# Minibinder mutations against a DUF1573 domain-containing protein

The target is a DUF1573 domain-containing protein from Flavobacteriales, possibly a single domain of it.

Target sequence: MKKFILGIALGLAGIVSVSAQEFTFAEEFVNPDTNDVVIDYGTIENGADGQRTFVFTNTGAKPLVISRVQTSCGCTTPEYSKEPVLPGAEGKIVVKYDTKRTGPFQKSITVYSNAEEAGRKVLKIKGTIKS

Starting binder: ESEEEEKKIKEFLKKIKEEYFEKYPNYEEIEIIFDLENKEALVNGKKKKYPFDFSYKYLHILKDIDYDMEDGKLKIIFRKKQ

All structures here, and every gain, loss or lack of change, are computed estimates rather than measurements.

## Strand 4 and the loop leading into it

Trial 1 makes D68L and M69Y in strand 4 of the starting binder. D68 forms salt bridges with target R101 and K107 and rests against F105, while M69 covers target G103 and P104. The pair is expected to reduce affinity sharply, and no reliable binding mode emerges. Leucine cannot pair with those positive charges, and tyrosine may fit poorly where flexible methionine lies, so either could be responsible.

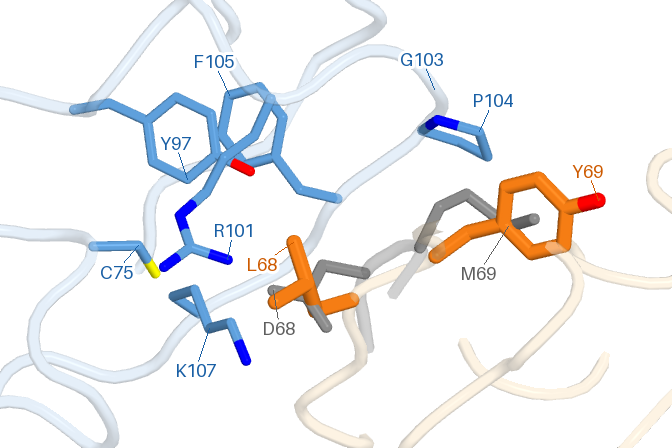
D68L and M69Y near target R101, G103, P104, F105 and K107, with old side chains in gray, new ones in orange and target residues in blue. These views use one predicted model apiece and draw its polar contacts as dashes; a bond that most other predictions lack is treated as absent in the text.

Trial 2 is I65A, at a loop residue whose backbone hydrogen bonds to target Q106. This is expected to enhance affinity, and the variant becomes the current lead. A65 keeps the bond, the backbone of binder K63 now reaches target Q106 and K124, and binder D64 no longer sits close to the like-charged target D36. A smaller side chain probably lets the loop settle more comfortably against the target.

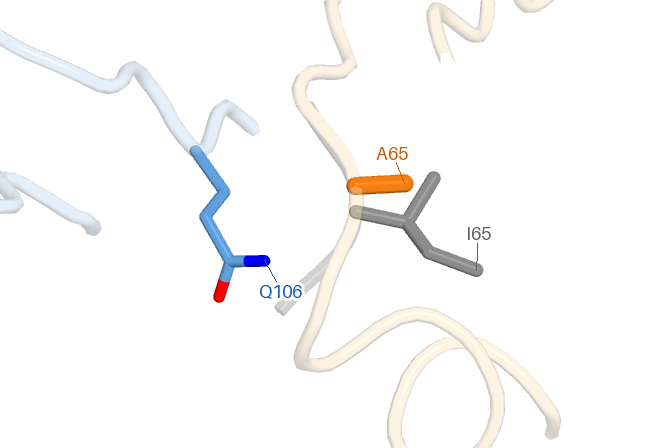
I65A beside target Q106.

Trial 3 combines the loop mutations Y56F and I61V. Y56 leans on target P104, and I61 has no lasting contact with the target. Together they are expected to enhance affinity, so both join the current lead. F56 still meets P104, and V61 stays clear. A ring without a hydroxyl may suit the nonpolar proline better, or valine may help shape the loop, but the contacts don't distinguish these possibilities.

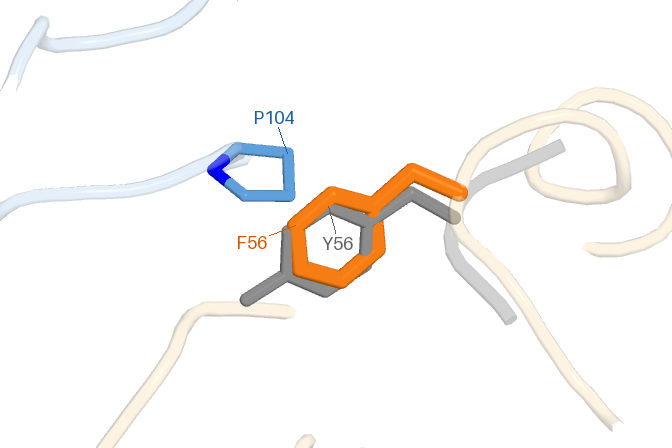
Y56F next to target P104.

In trial 4, the mutations are L62A and Y67L. The backbone of L62 bonds to target Q106, while Y67 lies across target P104, F105 and Q106 and pairs its backbone with that of Q106. A large reduction in affinity is expected, with no dependable placement of the binder. Losing the broad aromatic ring is a plausible cause, though trimming L62 could also loosen the loop.

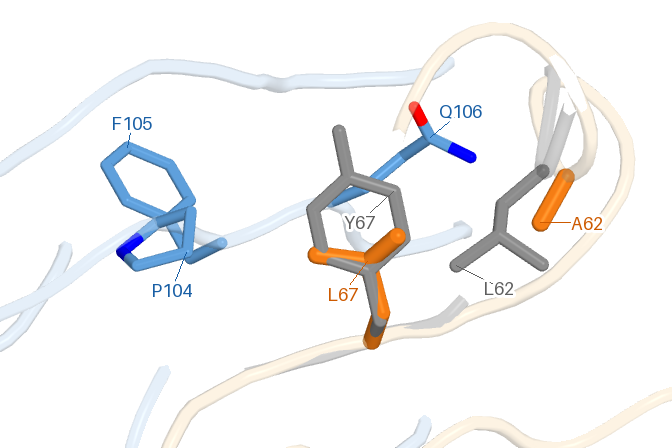
L62A and Y67L with target P104, F105 and Q106.

## The contacts around Q106 and the scaffold behind them

Trial 5 pairs E22Y, in helix 1 and off the interface, with K63N, where the backbone bonds to target Q106 and K124. The combination is expected to enhance affinity and is carried forward as the current lead. N63 makes the same bonds and Y22 gains no target contact, so the contacts offer no explanation. Removing a positive charge near target K124 might help, but neither mutation can be credited alone.

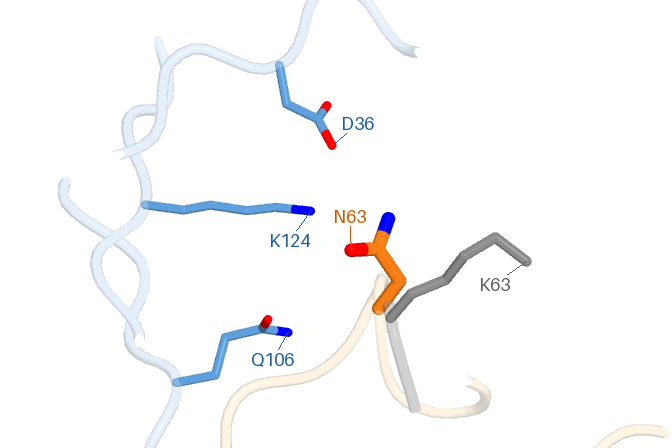
K63N among target D36, Q106 and K124.

Trial 6 introduces D66P and D68L. D66 hydrogen bonds to target S72 and S108, including the S108 backbone, and touches K107, while D68 bridges to target R101 and K107. Affinity is expected to fall steeply, and the binder's position becomes uncertain. Both carboxylates are gone from a polar, positively charged patch. Proline also lacks a backbone NH and tends to disrupt strands, which may add to the damage.

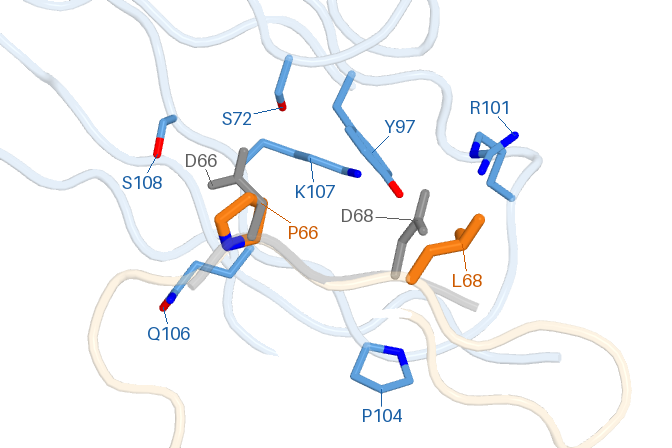
D66P and D68L overlaid on the earlier design's pose, near target S72, R101, K107 and S108.

Trial 7 tests K48R at a strand 3 position that does not engage the target. Expected affinity is essentially unchanged, and the current lead keeps K48. The arginine finds no partner either, as one might anticipate for a swap that preserves charge outside the interface.

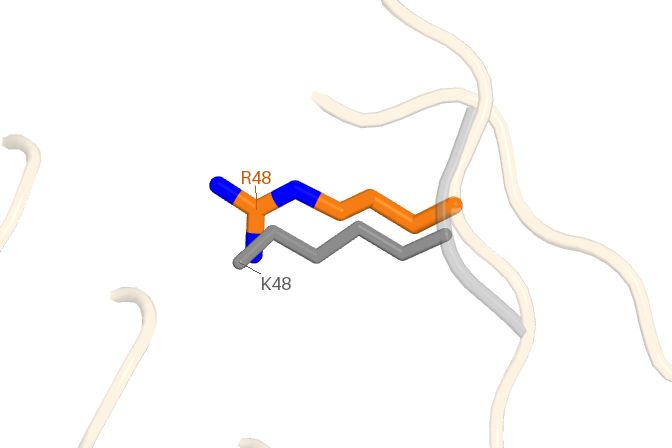
K48R, with no target residue near enough to draw.

Trial 8 brings F56Y together with A65K. F56 touches target P104, and the A65 backbone bonds to target Q106. These mutations are expected to reduce affinity greatly. Both contacts survive, so they don't account for the drop. Since the early designs accommodate Y56 and shrinking residue 65 is favorable, the long, charged lysine is a reasonable suspect, although the hydroxyl may contribute.

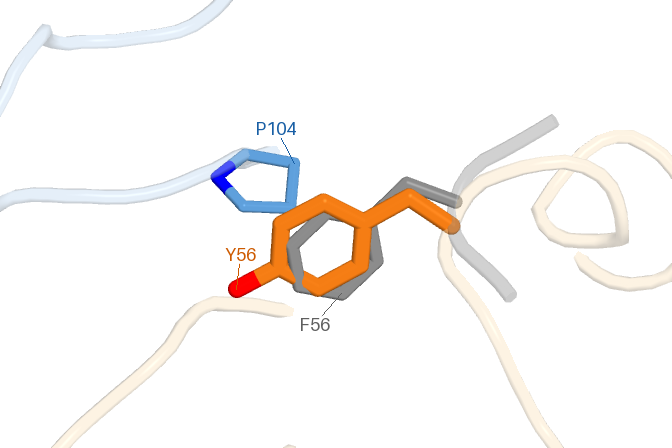
F56Y against target P104.

## The P104 patch and the binder's C-terminus

Trial 9 makes Y67L by itself, replacing the ring that spans target P104, F105 and Q106. It is expected to reduce affinity by a wide margin. L67 touches the same residues and retains the backbone pairing with Q106, which suggests that the quality of the fit matters. A branched side chain probably cannot cover this surface as a flat tyrosine does. This mutation alone could explain much of the loss in trial 4.

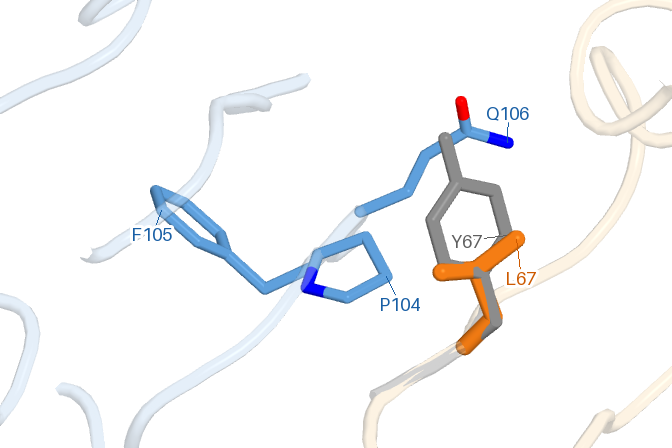
Y67L over target P104, F105 and Q106.

Trial 10 combines L59M and Y67Q. Both original residues contact target P104, with Y67 extending over F105 and Q106. Here a severe loss of affinity is expected, and the prediction yields no trustworthy complex. Glutamine is polar and has no ring, so the result fits a need for tyrosine at 67. It says little about methionine at 59.

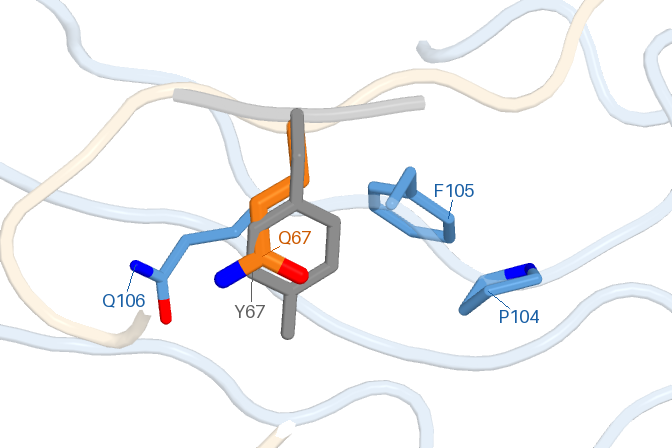
Y67Q overlaid on the earlier design's pose, with target P104, F105 and Q106.

Trial 11 changes two loop residues, N26D and Q82R. N26 is outside the interface, and the terminal Q82 rests against target R120. Affinity is expected to stay about level, so neither is adopted. D26 makes no contact and R82 loses its hold on R120, suggesting that this terminal contact contributes little.

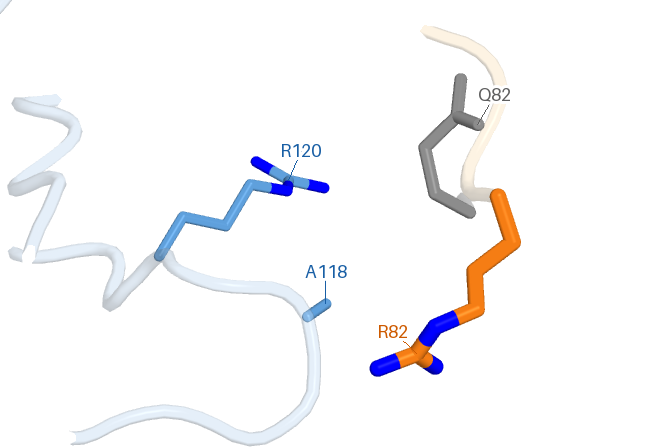
Q82R near target A118 and R120.

The mutations in trial 12 are L59H and A65E. L59 sits against target P104, and A65 bonds to target Q106 through its backbone. The variant is expected to reduce affinity substantially. E65 keeps its bond, but H59 leaves P104 and binder N63 loses its bond to target K124. Salt bridges appear from binder D64 to target K124 and from binder E70 to target R101, yet they apparently cannot offset lost nonpolar contact, a rearranged loop, or both.

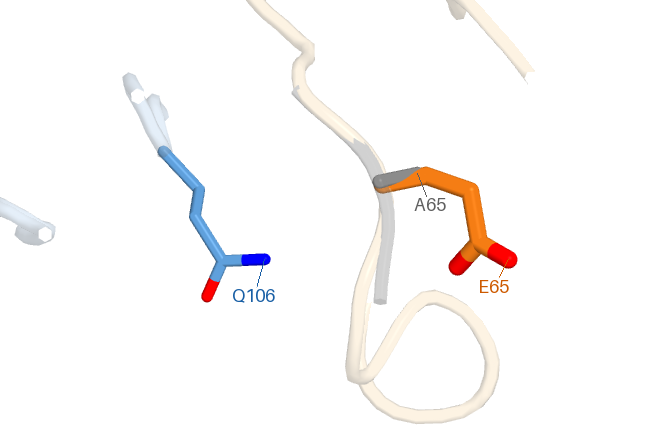
A65E beside target Q106.

Trial 13 is K80R, in a loop near the binder's C-terminus that makes no persistent target contact at this position. No appreciable change in affinity is expected, and K80 stays. R80 also remains free of the target, so the two basic residues seem interchangeable here.

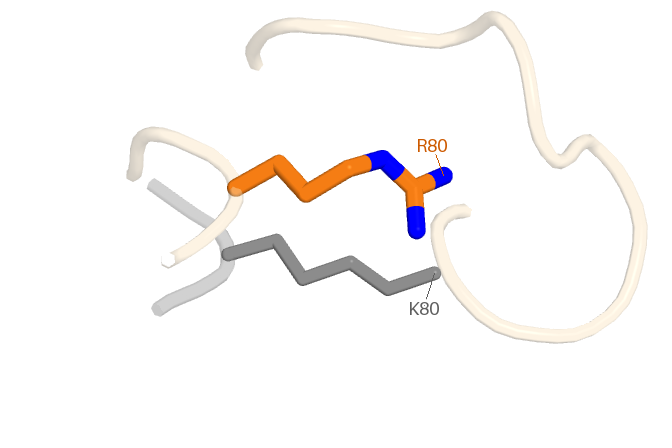
K80R, with no target residue within drawing range.

## Along the target strand from P104 to S108

Trial 14 makes L62E and D66Q. L62 offers a backbone bond to target Q106, while D66 bonds to target S72 and S108 alongside K107. The pair is expected to reduce affinity drastically, and no convincing docked arrangement is found. Glutamine can hydrogen bond, but it is longer than aspartate and neutral, so it may miss the serines. A charge in place of L62 could also unsettle the loop.

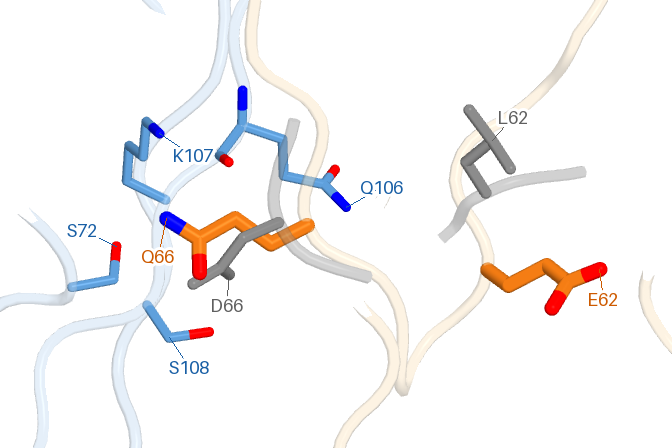
L62E and D66Q overlaid on the earlier design's pose, near target S72, Q106, K107 and S108.

Trial 15 applies F56Y and L59N to loop residues that both touch target P104. Expected affinity drops far below that of the current lead. Y56 maintains its contact, whereas N59 only grazes the proline. As with histidine, a polar residue at 59 seems a poor partner for this ring, though the effect of F56Y cannot be separated out.

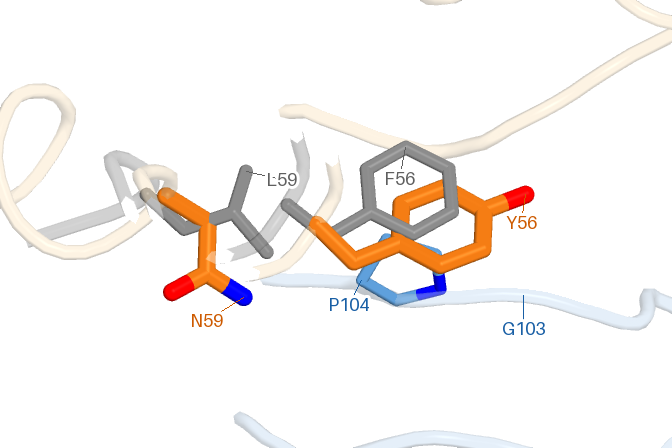
F56Y and L59N by target G103 and P104.

Trial 16 tries F56W with Y67V. F56 contacts target P104, and Y67 covers P104, F105 and Q106. A major reduction in affinity is expected, with the binding geometry left unresolved. Valine favors strands but offers even less surface than leucine, which probably matters more at 67. The larger tryptophan might also crowd P104.

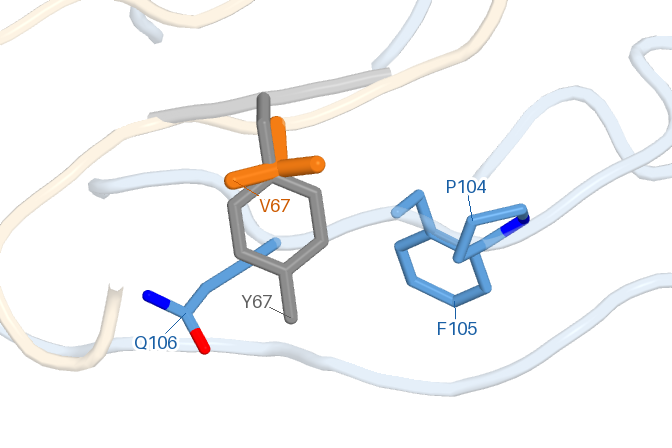
Y67V facing target P104, F105 and Q106.

Trial 17 combines F56S and D66L, changing the ring at target P104 and the aspartate bonded to target S72 and S108. This is expected to reduce affinity heavily. S56 no longer reaches P104, and L66 touches S72, K107 and S108 without hydrogen bonding. Binder L62 and N63 lose their bonds to target Q106 and K124, respectively. Binder D64 gains a salt bridge to K124 but also approaches the negative target D36. The changes probably weaken both ends of the interface and shift the loop between them.

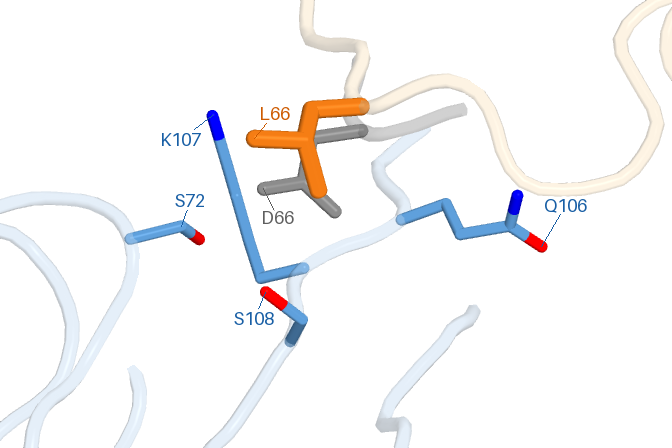
D66L among target S72, Q106, K107 and S108.

## The periphery and the loop by K124

Trial 18 pairs E19N, at a helix 1 position away from the target, with Q82R, where glutamine touches target R120. The expected effect on affinity is negligible, and the current lead is retained. N19 makes no contact and R82 only brushes R120, again suggesting that the terminus matters little.

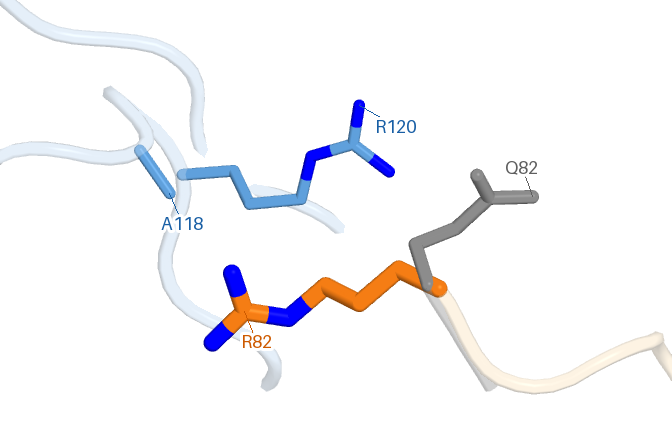
Q82R alongside target A118 and R120.

Trial 19 makes L62Y and N63H. Both original backbones bond to target Q106, and that of N63 also reaches target K124. The mutations are expected to reduce affinity considerably. Those bonds persist, but binder D66 loses its hydrogen bond to target S72. The bulkier rings may nudge the loop and adjoining strand out of place, although that small change in contacts is an incomplete explanation.

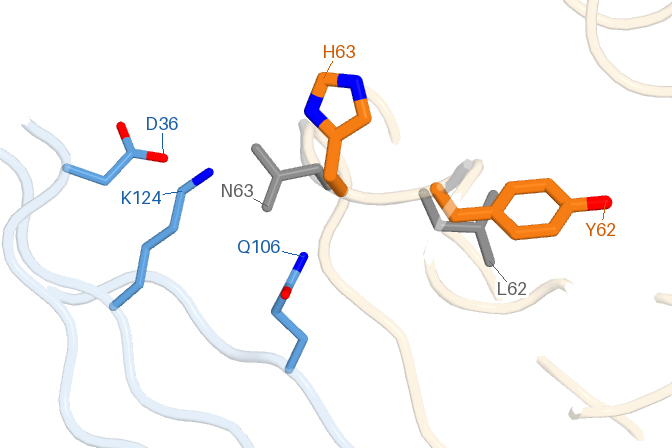
L62Y and N63H near target D36, Q106 and K124.

## The whole interface

The best design overall comes from trial 5 and carries E22Y, Y56F, I61V, K63N and I65A. Its interface is predicted with confidence, and its expected affinity is far above that of the starting binder.

Final binder: ESEEEEKKIKEFLKKIKEEYFYKYPNYEEIEIIFDLENKEALVNGKKKKYPFDFSFKYLHVLNDADYDMEDGKLKIIFRKKQ

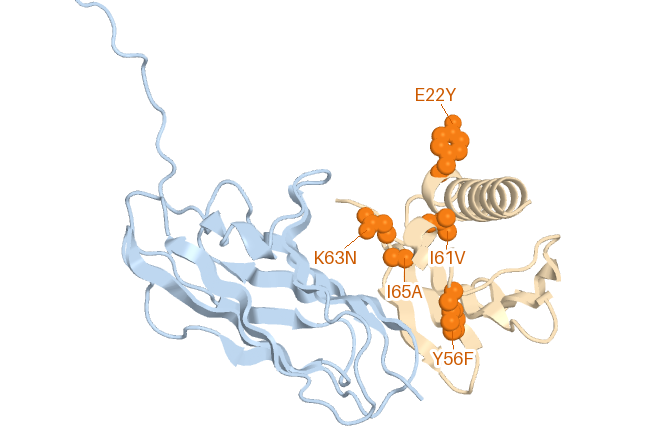
The final complex, with the target in pale blue, the binder in pale orange and side chains that differ from the start as orange spheres.

The predictions favor a binder that pairs a strand with the target at Q106 and covers target P104 with nonpolar surface. Tyrosine at binder position 67 has the clearest support, since leucine alone is much worse despite similar contacts. F56, L59 and M69 complete the cover, and small or polar replacements at 56 and 59 fare poorly in the combinations tried.

On the polar side, the predictions favor short acidic residues: binder D66 for target S72 and S108, and binder D68 for target R101 and K107. Every variant replacing either does much worse, though each also carries another mutation.

The loop at binder positions 62 to 65 reaches target Q106 and K124 through its backbone, and does best with L62, N63 and a small alanine at 65. The modelled results argue against long charged residues at 65, bulky rings at 62 and 63 together, and trading nonpolar contact or loop hydrogen bonds for extra salt bridges. The mutations tried at binder positions 19, 26, 48, 80 and 82 make little predicted difference.